# Designing a minibinder for a Sel1 repeat protein

The target is a Sel1 repeat family protein from an Alphaproteobacteria bacterium.

Target sequence: MARLYLRSSVAAGHPGARGDGLDKRLLQAAEGGDAQAQCNLGILYSNGLDDNEHAVEVERSEAVKWLLAAADQGLLHAQLRLAEMYAEAPDISGSHTIACGWFLLAAKRLRGIHLHRARSGYERIASHLTPGQIDQARRFVRDWAAKPAETRSASTPSQNTKGPAQ

Starting binder sequence: MSEKERRRIGRAILAFIIIVLFAIRRATSSKREKERLMRLIYKVADNLEILYSMDPDDEEEEEEFEELFEELLKES

Computed backbone of the complex, before any changes:
Amino acid sequence: MARLYLRSSVAAGHPGARGDGLDKRLLQAAEGGDAQAQCNLGILYSNGLDDNEHAVEVERSEAVKWLLAAADQGLLHAQLRLAEMYAEAPDISGSHTIACGWFLLAAKRLRGIHLHRARSGYERIASHLTPGQIDQARRFVRDWAAKPAETRSASTPSQNTKGPAQ
Amino acid sequence: MSEKERRRIGRAILAFIIIVLFAIRRATSSKREKERLMRLIYKVADNLEILYSMDPDDEEEEEEFEELFEELLKES
Repeated sequence: MARLYLRSSVAAGHPGARGDGLDKRLLQAAEGGDAQAQCNLGILYSNGLDDNEHAVEVERSEAVKWLLAAADQGLLHAQLRLAEMYAEAPDISGSHTIACGWFLLAAKRLRGIHLHRARSGYERIASHLTPGQIDQARRFVRDWAAKPAETRSASTPSQNTKGPAQ
Repeated sequence: MSEKERRRIGRAILAFIIIVLFAIRRATSSKREKERLMRLIYKVADNLEILYSMDPDDEEEEEEFEELFEELLKES
């Protein structure tokens, strides 16, 4: 029910949600590396859920791809949303440890409602992680400040792993 | 109707939905369902922020909504 309301409201107010239908200018900006456009595109893909499991899986994969590209560029909202997508996934291959790392990283600079959101998400995930997994997440945050984003950019859409052609 | 007017209507709809979701959440006793509703509230807020990003001249409206959102969180 709530997902249906969200989709209807976005379609009424957001041009990128209509038809088959992402705004070509938004897509071109995201493909060109604009972090805010990548974040917006990722969020729009995350809205496009339907009851077809195949279509839902494709839209989730696209959402993660674009959010990761924006998060690797340091965009806080993308880091937060990406963390939530990892936290909502089954904890396979350390998905929740990864989520914890992105939550901690984003929370260092977030303010207001998004800071509260990041803290709440972290607390929910951390409650069932081991101290070693939490330490791994803290090391991720420390290493982020010390190094360029090249190690993370290997998963961006422009790296030919999950993204469209350059 | 203009694209800017369409976006303004969309922002009003999403803001109203968030207020309703907080009211539903306040009336819900299940901790798990309260958490689910809160995640939904944030997802609606994400889409509202996209609409605000398209009309930067309306910065005061966005700030007023952020203040309202914080009040709703404190009351819940």

All structures and changes in binding described here come from prediction, not from experiment.

## Around the target's Gly112 to Arg117

How does p.Glu66Tyr/p.Glu70Asp, in the binder's helix 3, compare with the start? It gives a predicted gain and becomes the best design so far. Glu66 only grazed target Ile113, whereas Tyr66 packs against both Ile113 and His114. Glu70 lay against target Ile113; the shorter Asp70 hydrogen-bonds to its backbone and rests on Gly112. The binder shifts, bringing its Phe22, Met38 and Tyr42 onto Ile113 too. Better burial of that hydrophobic side chain may help, though neither mutation can take sole credit.

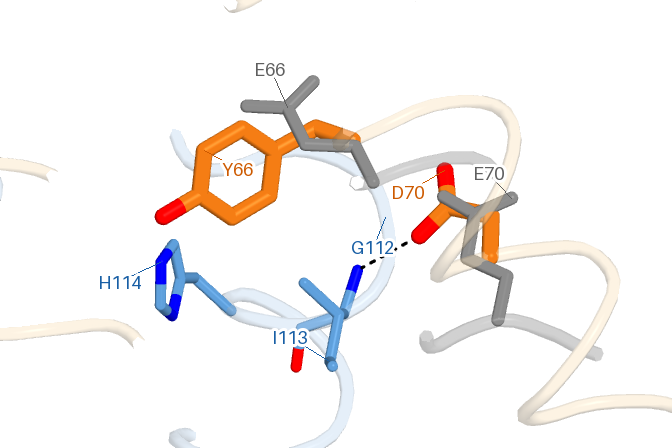
Mutations p.Glu66Tyr/p.Glu70Asp by target Gly112, Ile113 and His114, with old side chains gray, new ones orange and target residues blue. The close-ups each come from a single predicted structure, whose polar contacts are dashed; the text counts only contacts that most of the models share.

What follows from p.Phe22Arg/p.Met54Tyr, in helices 1 and 2? The predicted loss is large. Phe22 covered target Ile113, but Arg22 finds no lasting partner. Met54 had no stable contact, and Tyr54 merely brushes target Leu26. The binder moves and loses its Tyr66 packing, perhaps because a charged side chain is a poor substitute for a ring beside isoleucine.

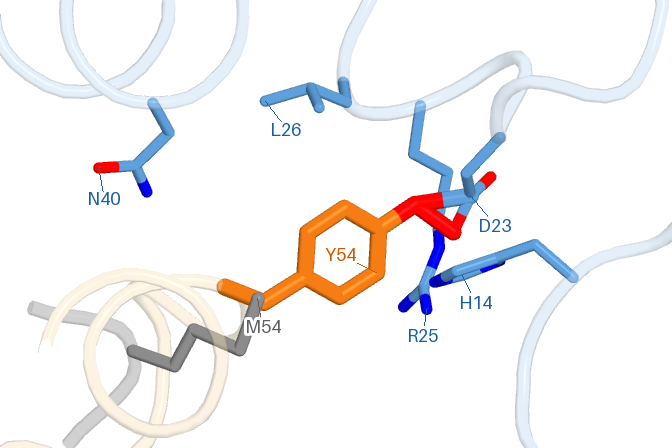
Mutation p.Met54Tyr near target His14, Arg25 and Leu26.

How does p.Glu49Met/p.Asp70Glu fare? It ranks lower than the best design so far. Glu49 hydrogen-bonded to target His77 and His114, which Met49 hardly reaches. Glu70 touches target Ile113 without Asp70's backbone bond, and binder Phe22, Met38 and Tyr42 slip off that residue. Either substitution could be responsible.

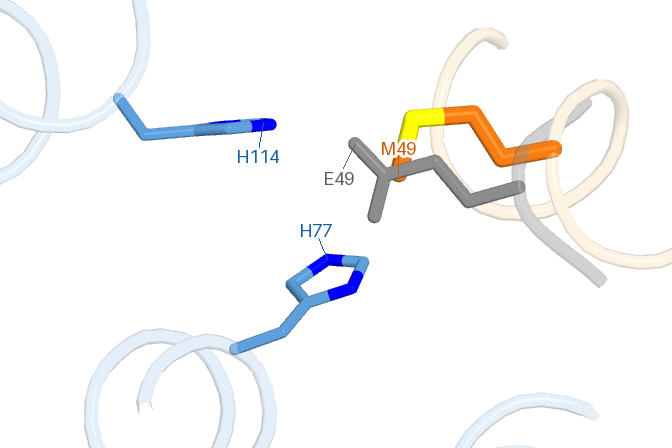
Mutation p.Glu49Met beside target His77 and His114.

What about p.Tyr42Asn/p.Leu51Lys, both in helix 2? The calculation disfavors it. Tyr42 spanned target Ile113 and Arg117, while the smaller Asn42 reaches only Arg117. Neither residue at binder position 51 holds a contact. The pose changes and binder Asp70 loses its backbone bond, so the cost may be indirect.

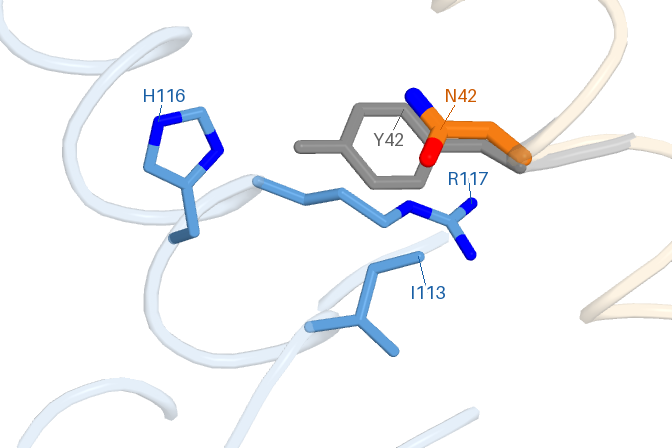
Mutation p.Tyr42Asn with target Ile113, His116 and Arg117.

Where does p.Phe22Val/p.Met38Lys rank? This mutant falls far below the best design so far. Both original residues packed against target Ile113. Val22 has no consistent contact, and Lys38 just skims target Ser120. As the binder shifts, it gains salt bridges to target Arg81 and Arg124, but these apparently cannot make up for the lost hydrophobic cover.

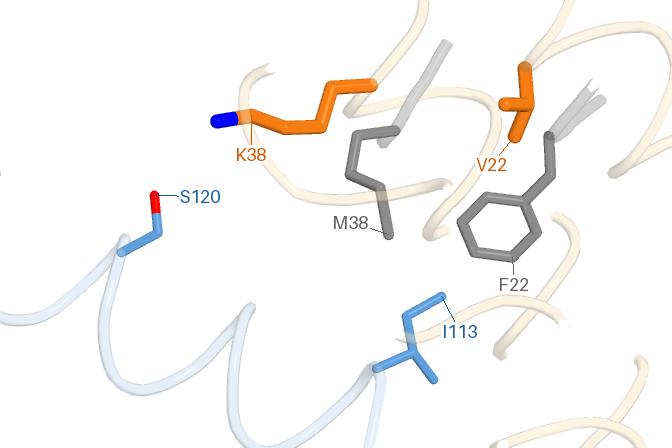
Mutations p.Phe22Val/p.Met38Lys near target Ile113 and Ser120.

## The middle of helix 2 and the flanking helices

What does p.Asp46Leu/p.Ser53Thr do? It brings a large predicted loss, and the binder cannot be placed reliably. Asp46 had packed on target Ile43, hydrogen-bonded to His77 and formed a salt bridge with Arg117. Ser53 had touched target Gln36 and hydrogen-bonded to Asn40. Threonine keeps a hydroxyl, whereas leucine can make none of aspartate's polar bonds, so Leu46 is the likelier cause.

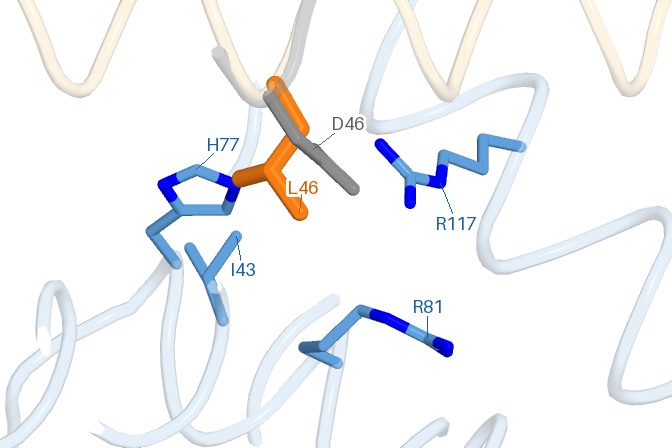
Mutation p.Asp46Leu, overlaid on the earlier pose, with target Ile43, His77, Arg81 and Arg117.

How does p.Asp70Met perform alone? It ranks lower. Met70 packs on target Ile113 but gives up Asp70's backbone bond and its contact with Gly112. Binder Phe22, Met38 and Tyr42 again leave Ile113. Together with the Glu70 results, this suggests that a short hydrogen-bonding side chain holds the binder in register with this loop.

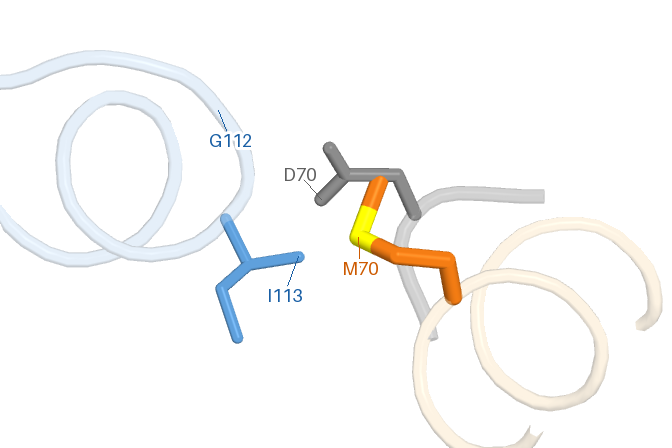
Mutation p.Asp70Met beside target Gly112 and Ile113.

What is the effect of p.Leu14His/p.Leu73Met, in helices 1 and 3? The result is a predicted loss. Leu14 had no persistent partner, and His14 only brushes target Tyr5 and Ser9. Leu73 packed against target Ile113 and His116, whereas Met73 settles on neither. The binder shifts, possibly because flexible methionine fills that space less well than branched leucine.

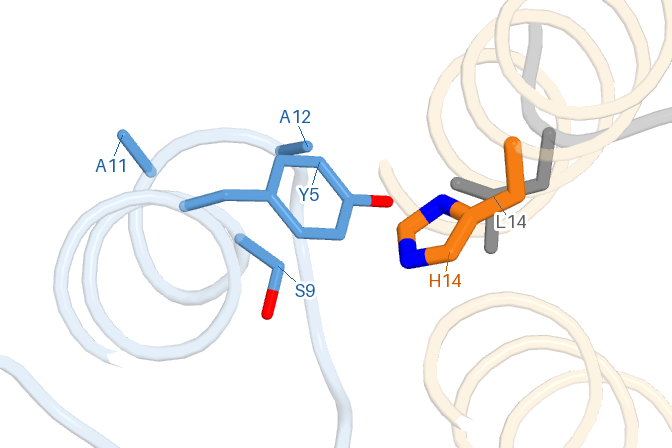
Mutation p.Leu14His near target Tyr5, Ser9 and Ala12.

How does p.Asp46Gln compare? It ranks about level, so Asp46 stays. Gln46 lacks the hydrogen bond to target His77 and the salt bridge, yet it still packs on Ile43 and now hydrogen-bonds to Arg117. A negative charge therefore seems dispensable here, provided a polar group can engage the arginine.

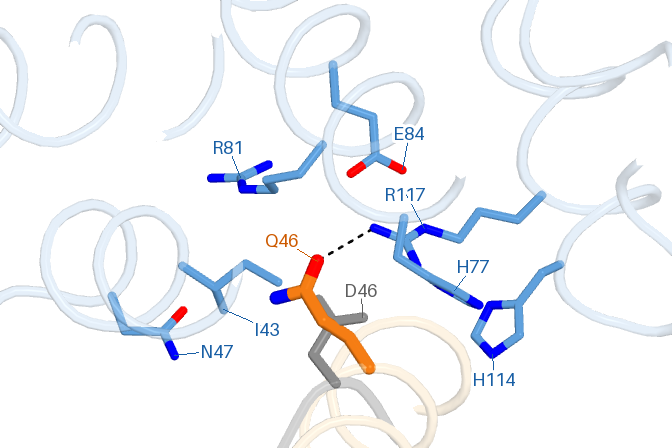
Mutation p.Asp46Gln among target Ile43, His77, Arg81 and Arg117.

And what of the next position, with p.Asn47Tyr? The calculation favors this mutant, which becomes the best design so far. The binder's Asn47 hydrogen-bonded to the target's own Asn47. Tyr47 instead packs against that residue and target Leu6 and Leu44, and binder Lys43 also comes to rest on target Asn47. The ring's nonpolar contact probably outweighs both the old bond and one lost between binder Glu49 and target His77.

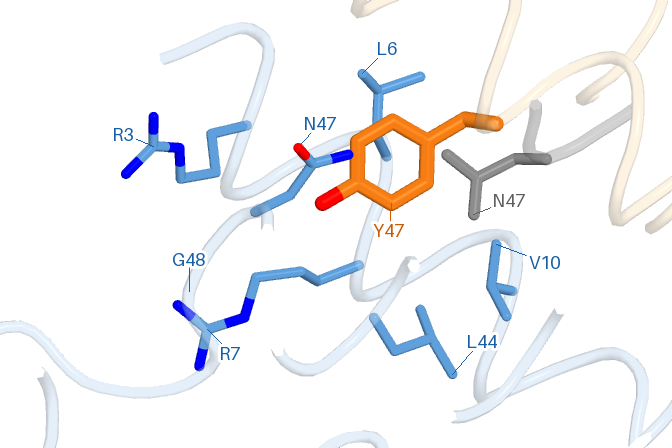
Mutation p.Asn47Tyr with target Leu6, Val10, Leu44 and Asn47.

## Helix 1 and the target's N-terminal region

What happens with p.Ile13Val? Predicted binding is essentially unchanged, and Ile13 is kept. Isoleucine packed against target Tyr5, while valine, one carbon smaller, makes no regular contact. That bit of packing appears to contribute little.

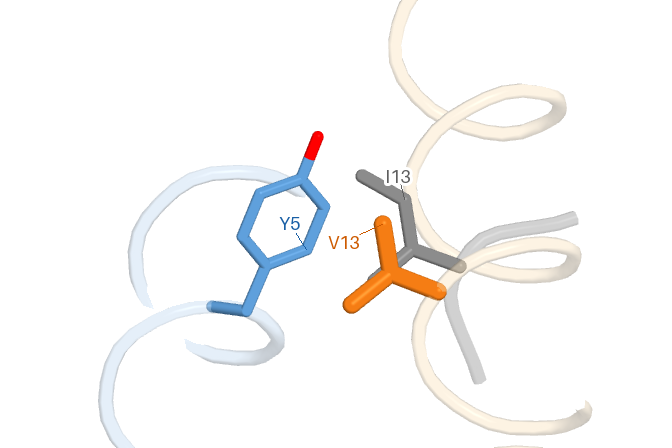
Mutation p.Ile13Val beside target Tyr5.

How does the calculation treat p.Glu3Gln/p.Asp46Pro? It strongly disfavors the mutant and finds no dependable binding arrangement. Glu3 had rested on target Pro15, while Asp46 bonded to target His77, Arg81 and Arg117. Proline offers no polar side chain and lacks the backbone NH that a helix needs, so Pro46 is the main suspect, although it was not tried alone.

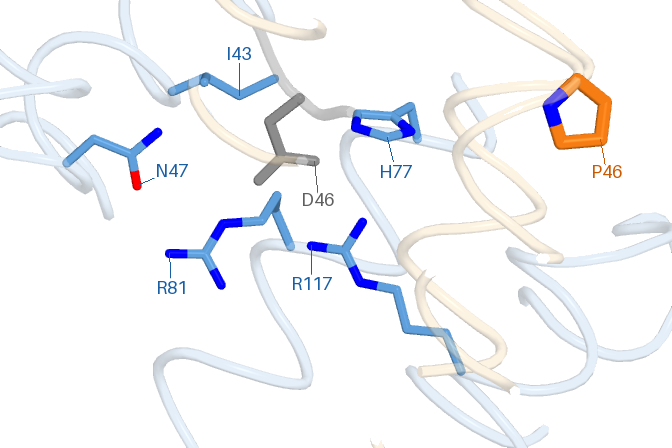
Mutation p.Asp46Pro, superposed on the earlier pose, with target His77, Arg81 and Arg117.

What comes of p.Ile13Leu/p.Ala45Pro? It ranks far lower, with no trustworthy model of the complex. Ile13 had contacted target Tyr5, and Ala45 lay at the fringe of target His114. Since valine was tolerated at 13 and leucine is also a mild change, distortion of helix 2 by proline is the more plausible explanation.

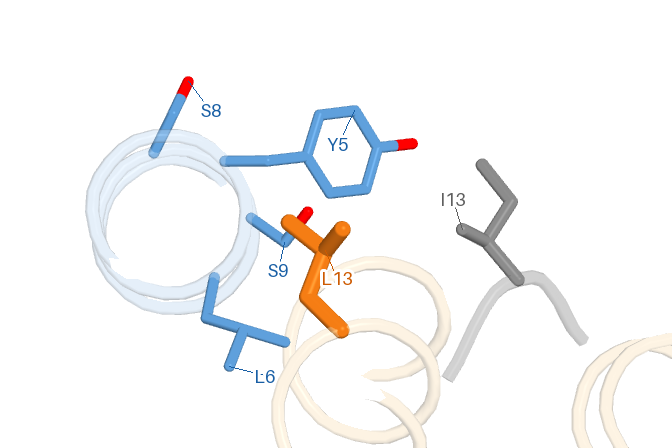
Mutation p.Ile13Leu, laid onto the earlier pose, near target Tyr5, Leu6 and Ser9.

How does p.Glu3Trp/p.Arg6Asp turn out? It shows a predicted loss. Glu3 packed on target Pro15 and Arg6 grazed target Ala12, but neither replacement keeps a partner. Farther away, binder Tyr66 and Asp70 lose their packing and backbone bond, respectively, with target Ile113. The local contacts do not explain that distant effect.

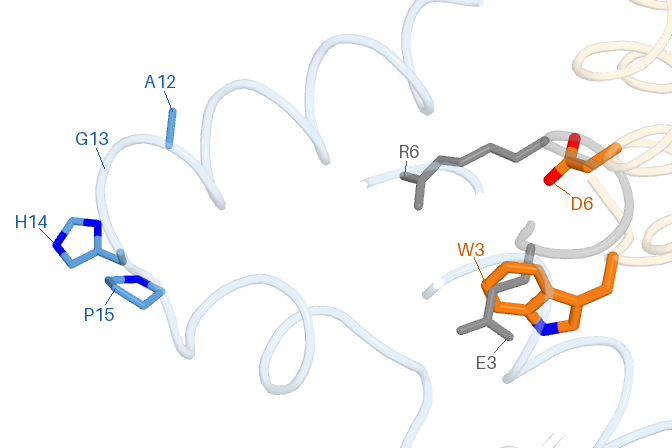
Mutations p.Glu3Trp/p.Arg6Asp near target Ala12, His14 and Pro15.

## Helix 2 opposite the target's histidines

What results from p.Ile13Val/p.Tyr42Glu? There is no clear predicted change, and the mutant is not adopted. Val13 again lets go of target Tyr5. Tyr42 packed on target Ile113 and Arg117 and hydrogen-bonded to His116; Glu42 keeps only the Arg117 packing and sits near the like-charged Glu84. The contacts do not explain this tolerance, but it cautions against blaming the earlier p.Tyr42Asn/p.Leu51Lys result simply on a missing ring.

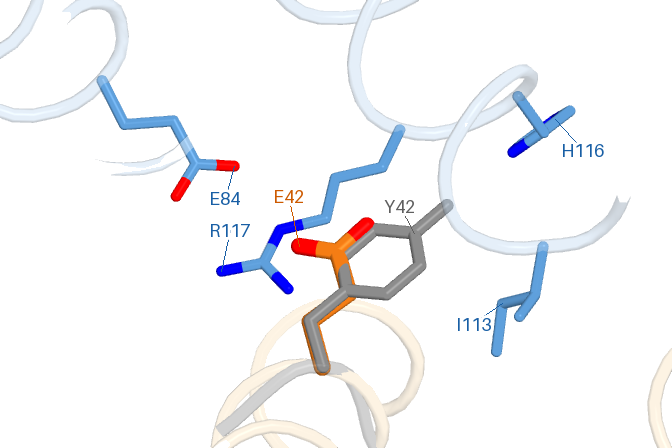
Mutation p.Tyr42Glu among target Glu84, Ile113, His116 and Arg117.

Where does p.Ala45Leu/p.Glu49Val stand? It ranks higher, and both mutations are carried forward. Ala45 scarcely reached target His114, whereas Leu45 packs on it and on Ile113. Glu49, by now only grazing target His77 and His114, gives way to a valine that packs on His77. Binder Tyr47 gains a hydrogen bond to the backbone of target Asn47, while Tyr66 leaves Ile113. Histidine rings offer flat faces for nonpolar packing, which may explain the pair's advantage.

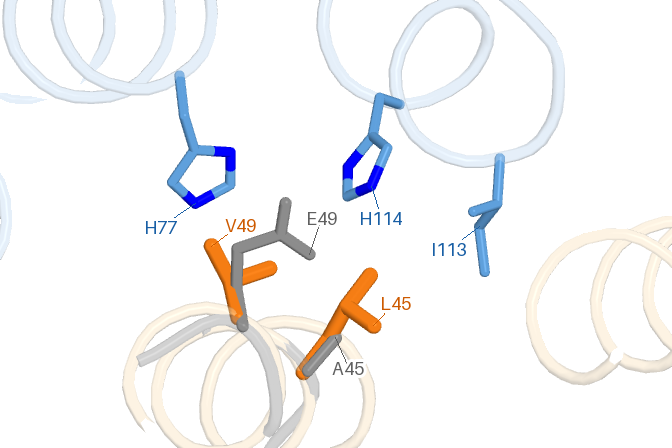
Mutations p.Ala45Leu/p.Glu49Val against target His77, Ile113 and His114.

## The interface as a whole

The best design overall carries p.Ala45Leu/p.Asn47Tyr/p.Glu49Val/p.Glu66Tyr/p.Glu70Asp. It ranks far higher than the start, and its interface is predicted with confidence.

Its sequence: MSEKERRRIGRAILAFIIIVLFAIRRATSSKREKERLMRLIYKVLDYLVILYSMDPDDEEEEEEFYELFDELLKES

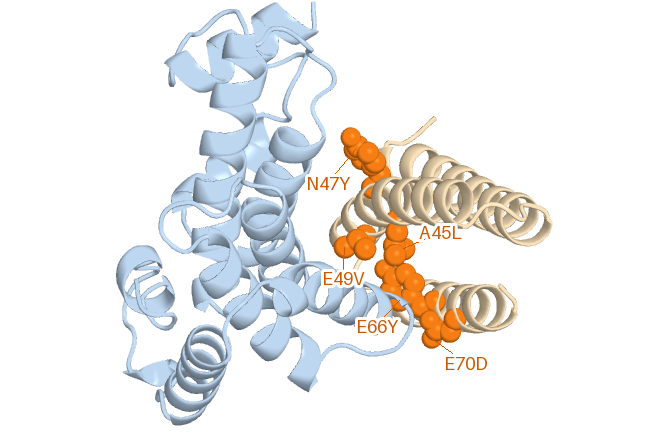
The whole final complex, with the target pale blue, the binder pale orange and side chains that differ from the start as orange spheres.

The predictions favor hydrophobic cover around target Ile113 and His114, supplied by binder Phe22, Tyr42, Leu45, Tyr66 and Leu73, although position 42 also tolerates glutamate. Beside this cluster, they prefer aspartate at binder position 70, bonded to the target's backbone, over glutamate or methionine.

Along helix 2, they favor a polar residue at 46, aspartate or glutamine, facing target Arg117, and an aromatic ring at 47 against target Leu44 and Asn47. Binder Val49 packs on target His77, Ile50 on Asn40, Ile43 and Leu44, and Ser53 hydrogen-bonds to Asn40, though none of these three was tested alone.

Judging from paired mutations, the changes to avoid are proline within helix 2, a nonpolar residue at 46, and small or charged replacements that strip binder Phe22 and Met38 away from target Ile113.